# Substitutions in a minibinder against Brucella RuvC

This site on Brucella RuvC, a crossover junction endodeoxyribonuclease, poses a problem of mixed chemistry. Its helices present aromatic and aliphatic side chains, while the adjoining loops carry glycines, prolines and acidic residues. A binder has to cover this uneven surface while compensating for the water it strips from any polar groups.

Target sequence: MRNLPQRMILFLDVATRTGWCAGRPGETPEYGSKRLAPEEAPPVAIVAHSQIFIRELIETYRPNVIIAEKPVFAGAMRGKTNHKTTRLLQCLPWAMAATAYHEKVFDYREMDQASIRYFILGRKPTTGKAKEEIMRAMEALGFEPQDDNASDALAGWLFACGEIAPDVNPAHTTPLFSQRREATTGDLF

The starting design is a helical minibinder of 88 residues: RKRPPSPATLRVYLRKAAVRYRAHRLADRYEADGDGLELARILRAAAEDLTEAGDSLFPESDEPEEAIEARRAETQALVDVIDRILNA

Predicted complex (target, then binder):
Amino acid sequence: MRNLPQRMILFLDVATRTGWCAGRPGETPEYGSKRLAPEEAPPVAIVAHSQIFIRELIETYRPNVIIAEKPVFAGAMRGKTNHKTTRLLQCLPWAMAATAYHEKVFDYREMDQASIRYFILGRKPTTGKAKEEIMRAMEALGFEPQDDNASDALAGWLFACGEIAPDVNPAHTTPLFSQRREATTGDLF
Amino acid sequence: RKRPPSPATLRVYLRKAAVRYRAHRLADRYEADGDGLELARILRAAAEDLTEAGDSLFPESDEPEEAIEARRAETQALVDVIDRILNA
């Protein structure tokens, strides 16, 4: 009989330096960041290393669900991003998702950055200071993320815990999520 | 200098943050409806009370465990009240 605790959550902040956070809701998570490839690596090597890295995370943590921060669409962002960089940033999330699929982790979701930040801060971040405010919030909780990427992954993991595993609360579940709270246990959380 | 979060403190924080987030989401719905602006204001105020309570959960490293437990219990009680209001 398969146990579906929804208990091991791997959160990814996908970038050329990828932030990650893994843990069961209600326990202290492990977290960090990793540059996917050497500084001078061509884009295809960065993509290939992303697949190696998520496979290592899956082997280490055996996640029940993987969640990535939804990429911000940037088709015309500031006009500074060249076509090659845009192509890389679009490919990395799919390379990781495809690798998770090959490793038979089929529960792969995306969550948006604005919701994560609102959840953590209880408000919208101050314009231009979102990274700083999230880092300070993670430090105020007693975490010590090494950089913004680790901090963002940790924040995303906390949000995911709140969305996916409300039963970490000793009080009973809330009706505001569209989860089948009356029939609930084991299907989603 | 903050302590690393204990599992007990982290669980209270997560529930507090989740209830606060739901209060804001419900307030958004009432504001969009236009007919529930006063209720939305009340929900926003409740969310702010949860923020203030949550700020006290993560003590300086030298505080006694009983004080930390008392603040967890106080925060949990406030969360329970607001959660019940949200379920009404």

The structures and the direction of every binding change are computed predictions, unconfirmed by measurement. Each substitution is made in the binder, on the running best, which is initially the starting design.

Trial 1. Y13M replaces a helix 1 tyrosine that rests against target L141. In predicted binding, the advantage goes to the running best by a wide margin. The variant cannot be placed reliably on the target. Methionine is also hydrophobic, so the broad, rigid ring may be what this position needs.

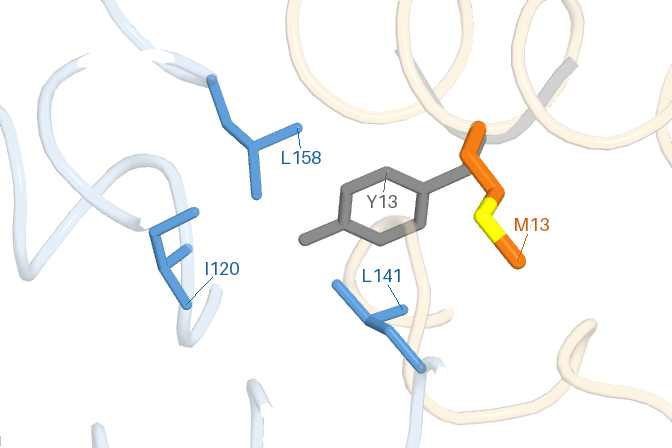
Y13M overlaid on the earlier pose, with the old side chain gray, the new one orange, and target I120, L141 and L158 blue. In every panel, a dashed line is a polar contact in that particular model; the text counts only contacts that most of the models share.

Trial 2. E38D shortens a helix 2 glutamate that has no lasting contact with the target. The prediction is essentially no change from the running best, which is retained. Aspartate makes no steady contact either, and keeping the same charge away from the interface probably disturbs little.

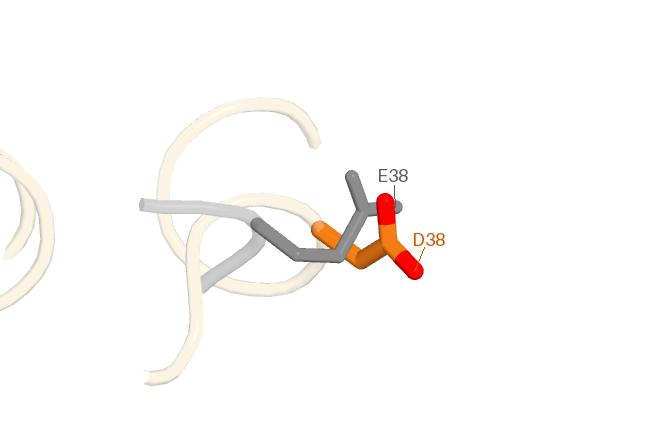
E38D, with no target residue near enough to draw.

Trial 3. A17L enlarges a helix 1 alanine that lies against target F119. The substitution makes predicted binding stronger and is carried forward. Leucine keeps that contact and also reaches target I120, probably filling hydrophobic space that a methyl group leaves open. Elsewhere, binder H24 gains packing against target G122, while binder Y21 loses its hydrogen bond to target S115.

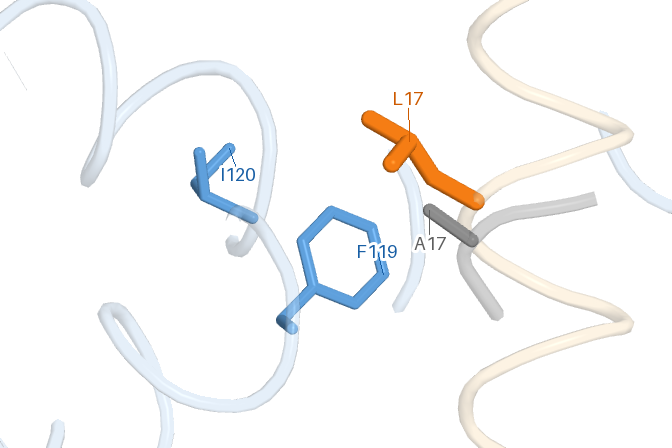
A17L beside target F119 and I120.

Trial 4. H24T replaces a helix 1 histidine that contacts target Y118 and G122 and hydrogen-bonds to the backbone of the latter. The binder's modelled grip is thereby tightened, and T24 joins L17 in the running best. Threonine touches only target Y118, and binder R44 loses its hydrogen bond to that tyrosine. These lost contacts do not explain the gain, though a smaller side chain may sit more easily beside the ring.

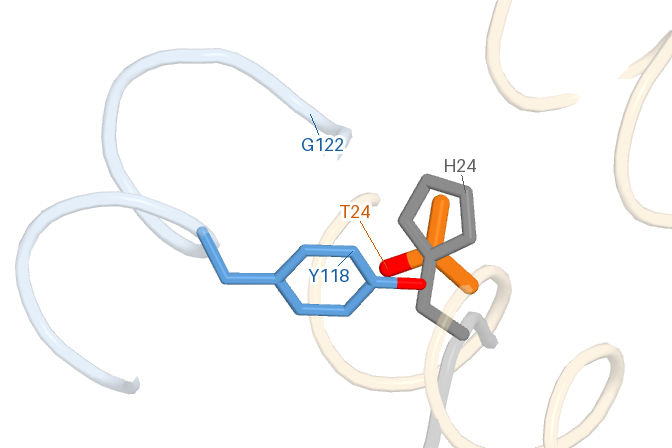
H24T beside target Y118 and G122.

Trial 5. R29M removes the charge from a helix 1 position with no persistent target contact. The variant shows a large loss in predicted affinity and is set aside. No dependable pose emerges, and the contacts offer no explanation. The arginine might support the binder's own fold or charge balance.

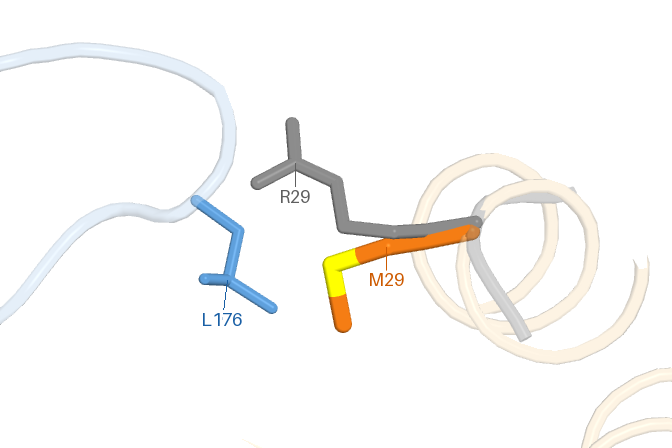
R29M overlaid on the earlier pose, with target L176.

Trial 6. A18V adds a branched side chain where a helix 1 alanine touches target N169. With A18V, the binder is expected to bind more tightly, and the running best becomes A17L+H24T+A18V. Valine trades the old contact for packing against target F119, G162 and P166. Its compact, nonpolar shape appears to suit the space between the target's helices and the neighboring loop.

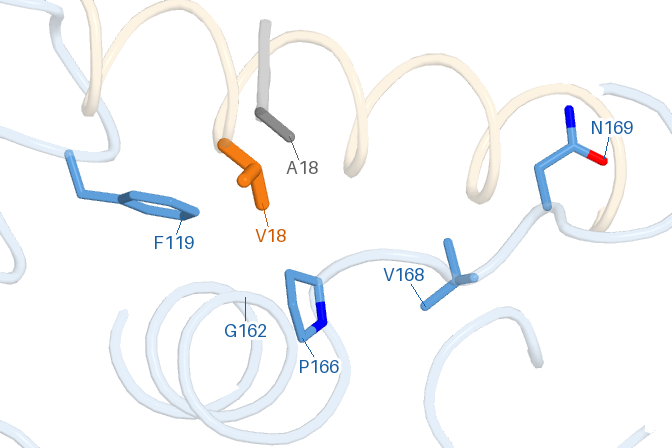
A18V among target F119, G162, P166, V168 and N169.

Trial 7. Y21F removes the hydroxyl from a helix 1 tyrosine nestled against target Y118, F119 and F159. The computed comparison strongly favors the running best. The pose shifts, and phenylalanine retains only target F119. The hydroxyl may help orient the ring, but its hydrogen bond to target S115 is already lost in trial 3, so breaking that bond is not an evident cause.

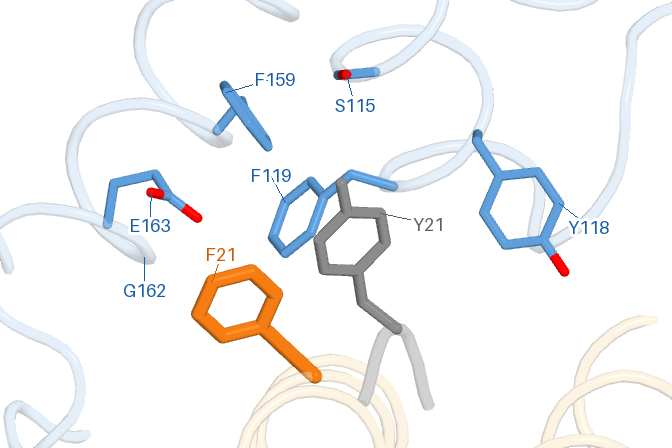
Y21F with target S115, Y118, F119, F159, G162 and E163.

Trial 8. R20L replaces a helix 1 arginine that hydrogen-bonds to the backbone of target F119 and I120 and leans on target G122. The predicted result is a steep regression from the running best. The variant has no trustworthy placement. A leucine side chain cannot donate hydrogen bonds, so it probably leaves the target's backbone carbonyls without a partner.

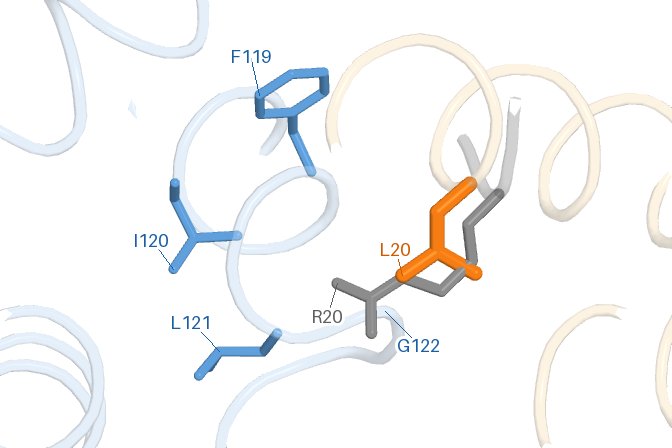
R20L overlaid on the earlier pose, with target F119, I120, L121 and G122.

Trial 9. D80S changes a helix 3 aspartate that only grazes target T173. It makes no appreciable difference to predicted binding and is not carried forward. Serine has no stable contact with the target, which suggests that the original touch contributes little.

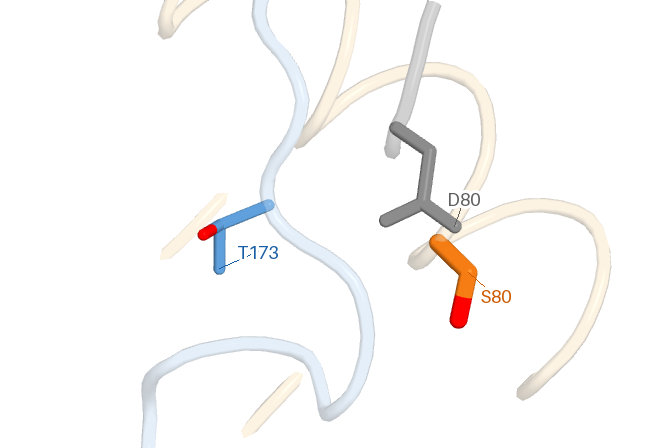
D80S near target T173.

Trial 10. R25N puts a short, neutral amide in place of a helix 1 arginine lying against target Y118. The binder's predicted grip is greatly loosened, so R25 stays. The variant settles into no convincing pose. Asparagine probably lacks the reach to cover the target's ring, and it also gives up a positive charge.

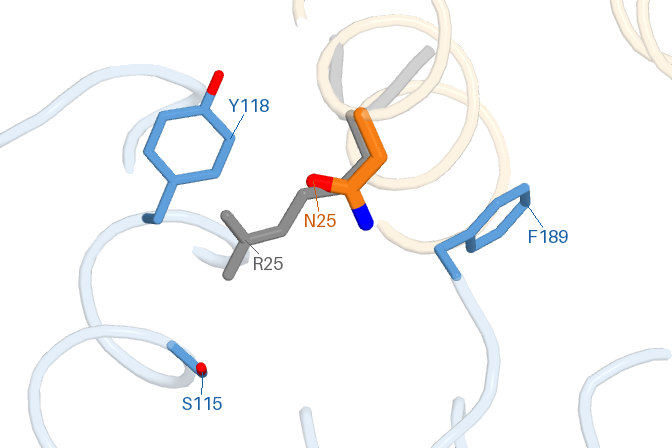
R25N overlaid on the earlier pose, with target S115, Y118 and F189.

Trial 11. R1K exchanges basic residues at the binder's N terminus, where arginine brushes target E139 and E144. The variant shows about the same computed affinity, and the running best stands. Lysine brushes only target E144. Binder K2 gains a hydrogen bond to the backbone of target A140, and binder P5 gains contact with target G122, but these peripheral adjustments seem to add little.

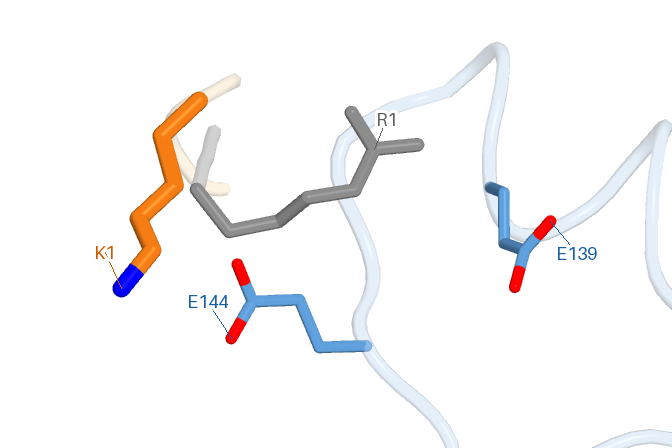
R1K near target E139 and E144.

Trial 12. L14R introduces a charge where a helix 1 leucine sits against target C161 and V168. With L14R, the binder is expected to bind far less tightly, so leucine is kept. Arginine merely skims target C161, the pose shifts, and the backbone hydrogen bond from binder P5 to target T28 disappears. This nonpolar patch probably cannot accommodate a long, charged side chain.

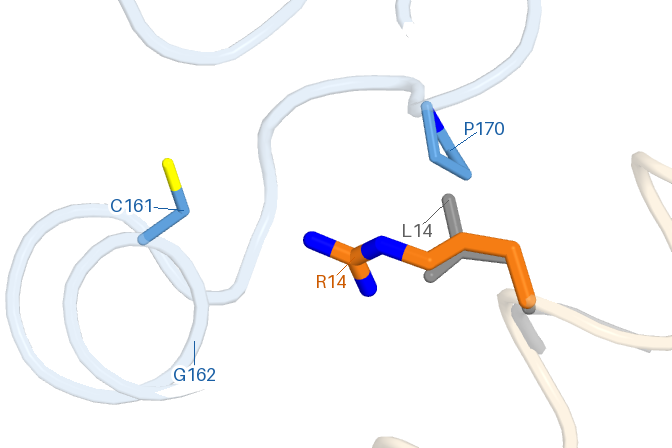
L14R with the old binder overlaid on the new pose, beside target C161, G162 and P170.

Trial 13. R22E reverses the charge of a helix 1 residue in faint contact with target P166. The running best holds a large advantage in predicted binding. No reliable complex is obtained, which so light a contact does not explain. Repulsion from acidic target residues such as E163 and D167 is one possibility.

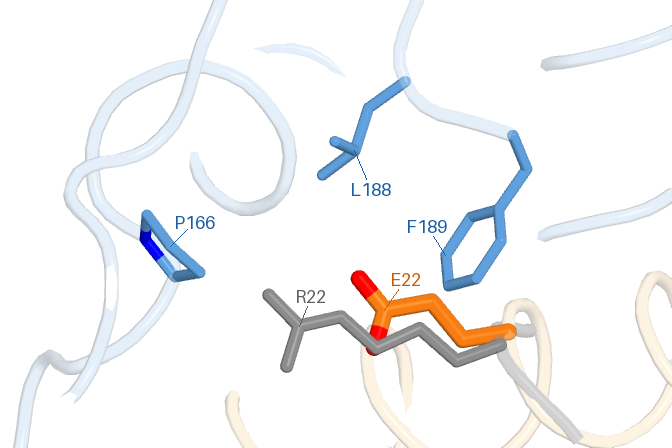
R22E overlaid on the earlier pose, with target P166, L188 and F189.

Trial 14. V18R replaces the valine that fits against target F119, G162 and P166. The prediction is a major regression from the running best. Arginine still contacts target G162 and P166 but loses F119, and binder L14 parts from target V168. Since valine outranks both alanine and arginine, and alone contacts target F119, modest nonpolar bulk seems to be the requirement.

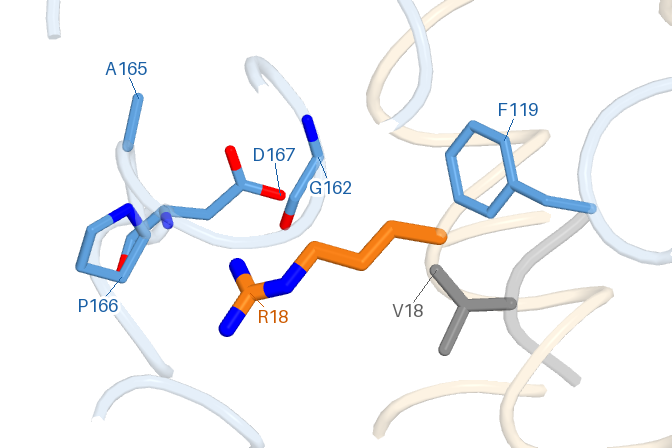
V18R among target F119, G162, A165, P166 and D167.

Trial 15. L10F puts an aromatic ring where a helix 1 leucine meets target W157. It makes predicted binding much weaker and is dropped. Phenylalanine touches target G26, E27, F143, W157 and L158. Binder R22 also gains a hydrogen bond to target N169, and binder D28 gains contact with target Y118, but the backbone hydrogen bond between binder P5 and target T28 is lost. The ring may crowd the target loop, so its wider contacts need not mean a better fit.

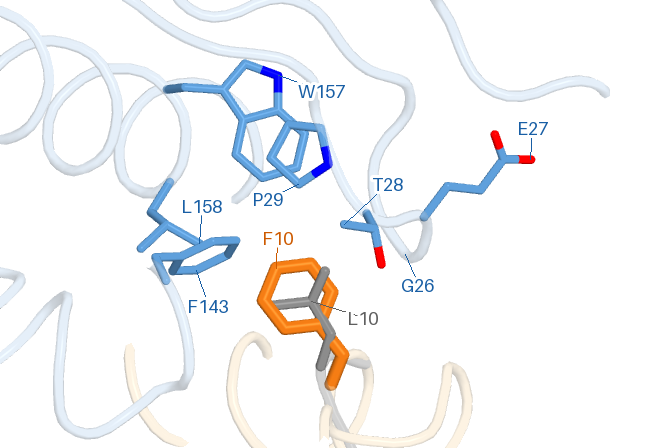
L10F among target G26, E27, T28, P29, F143, W157 and L158.

Trial 16. L17K places an amine on the position where leucine covers target F119 and I120. The binder's modelled hold on the target is sharply loosened, and L17 remains. The variant cannot be positioned with confidence. Burying a charge against these hydrophobic residues is probably costly, consistent with the preference for leucine over alanine in trial 3.

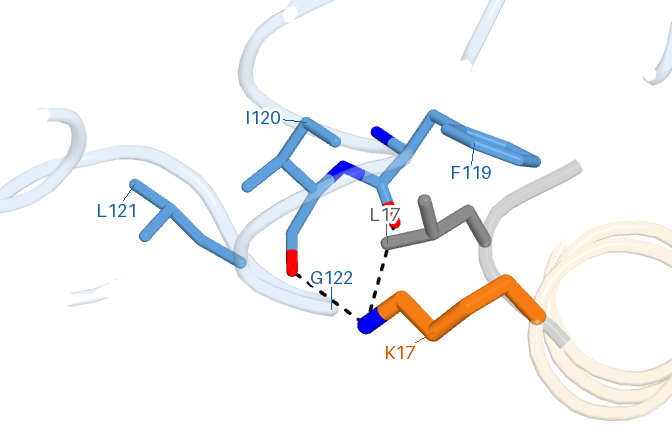
L17K overlaid on the earlier pose, with target F119, I120, L121 and G122.

Trial 17. L10Q substitutes a polar amide for the leucine against target W157. The variant suffers a large loss in predicted affinity and is not kept. The binder adopts a different pose, in which glutamine hydrogen-bonds to the backbone of target L141. Together with L10F, this suggests that the position depends on both nonpolar character and a size close to leucine's.

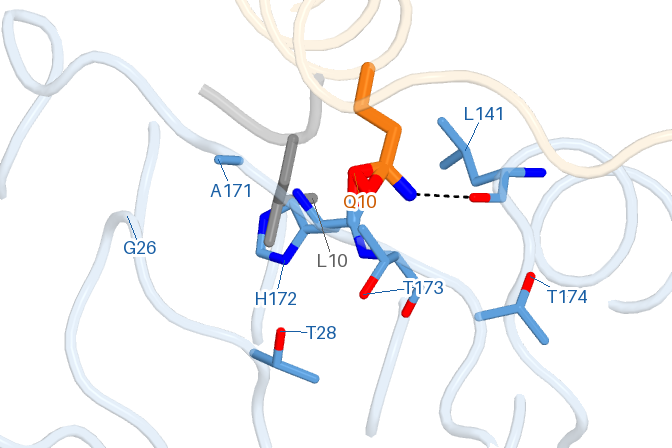
L10Q with target G26, T28, L141 and A171 through T174.

Trial 18. R1Y puts an aromatic residue in place of the terminal arginine that lightly touches target E139 and E144. With R1Y, the binder is expected to bind about as tightly, leaving the running best unchanged. Tyrosine makes no sustained target contact, although binder D28 gains one with target Y118. As with R1K, the identity of this side chain appears to matter little.

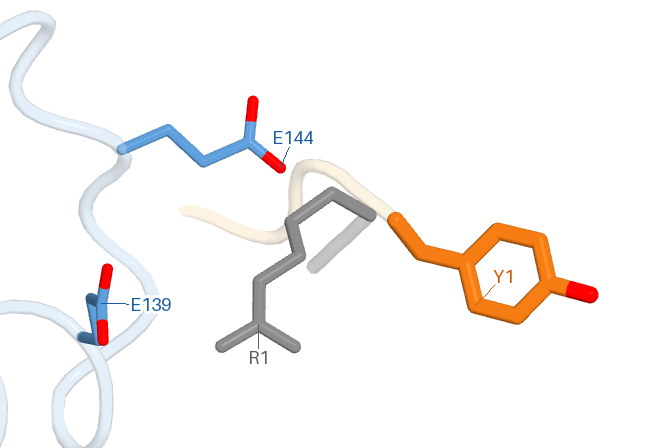
R1Y with target E139 and E144.

The best design overall is A17L+H24T+A18V. It is predicted to bind far better than the starting design, and its interface is modelled with confidence.

Final sequence: RKRPPSPATLRVYLRKLVVRYRATRLADRYEADGDGLELARILRAAAEDLTEAGDSLFPESDEPEEAIEARRAETQALVDVIDRILNA

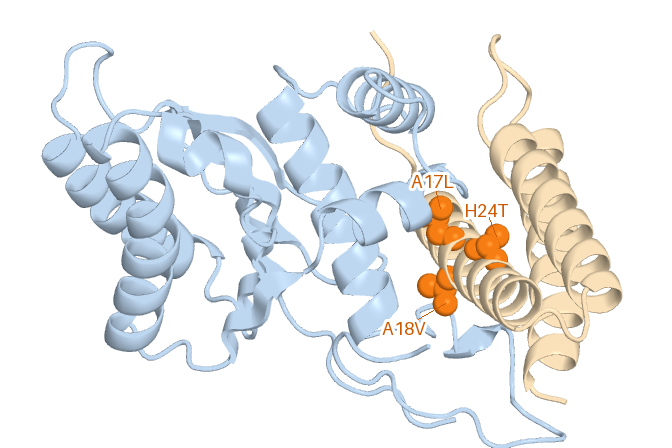
The whole final complex, with the target pale blue, the binder pale orange, and the side chains from A17L+H24T+A18V as orange spheres.

The predictions favor a binder whose first helix presents a closely fitted hydrophobic face. Binder L10 meets target W157, L14 meets target C161 and V168, L17 covers target F119 and I120, and V18 fits against target F119, G162 and P166. Tyrosine is preferred to methionine at binder position 13, against target L141, and to phenylalanine at position 21, against target Y118, F119 and F159.

Around that face, the favored design uses binder R20 to hydrogen-bond to the target backbone, with a small T24 and a long R25 beside target Y118. Its model also has hydrogen bonds from binder P5, R11 and D28 to target T28, G26 and Y118 respectively, and a salt bridge from binder R15 to target D167, although no substitution tests these directly.

The predictions argue against positive charge at binder positions 14, 17 and 18, and against an aromatic or polar residue at position 10. They also favor keeping the arginines at positions 22 and 29, despite little or no direct target contact. Binder positions 1, 38 and 80 tolerate the substitutions tried but offer no predicted gain.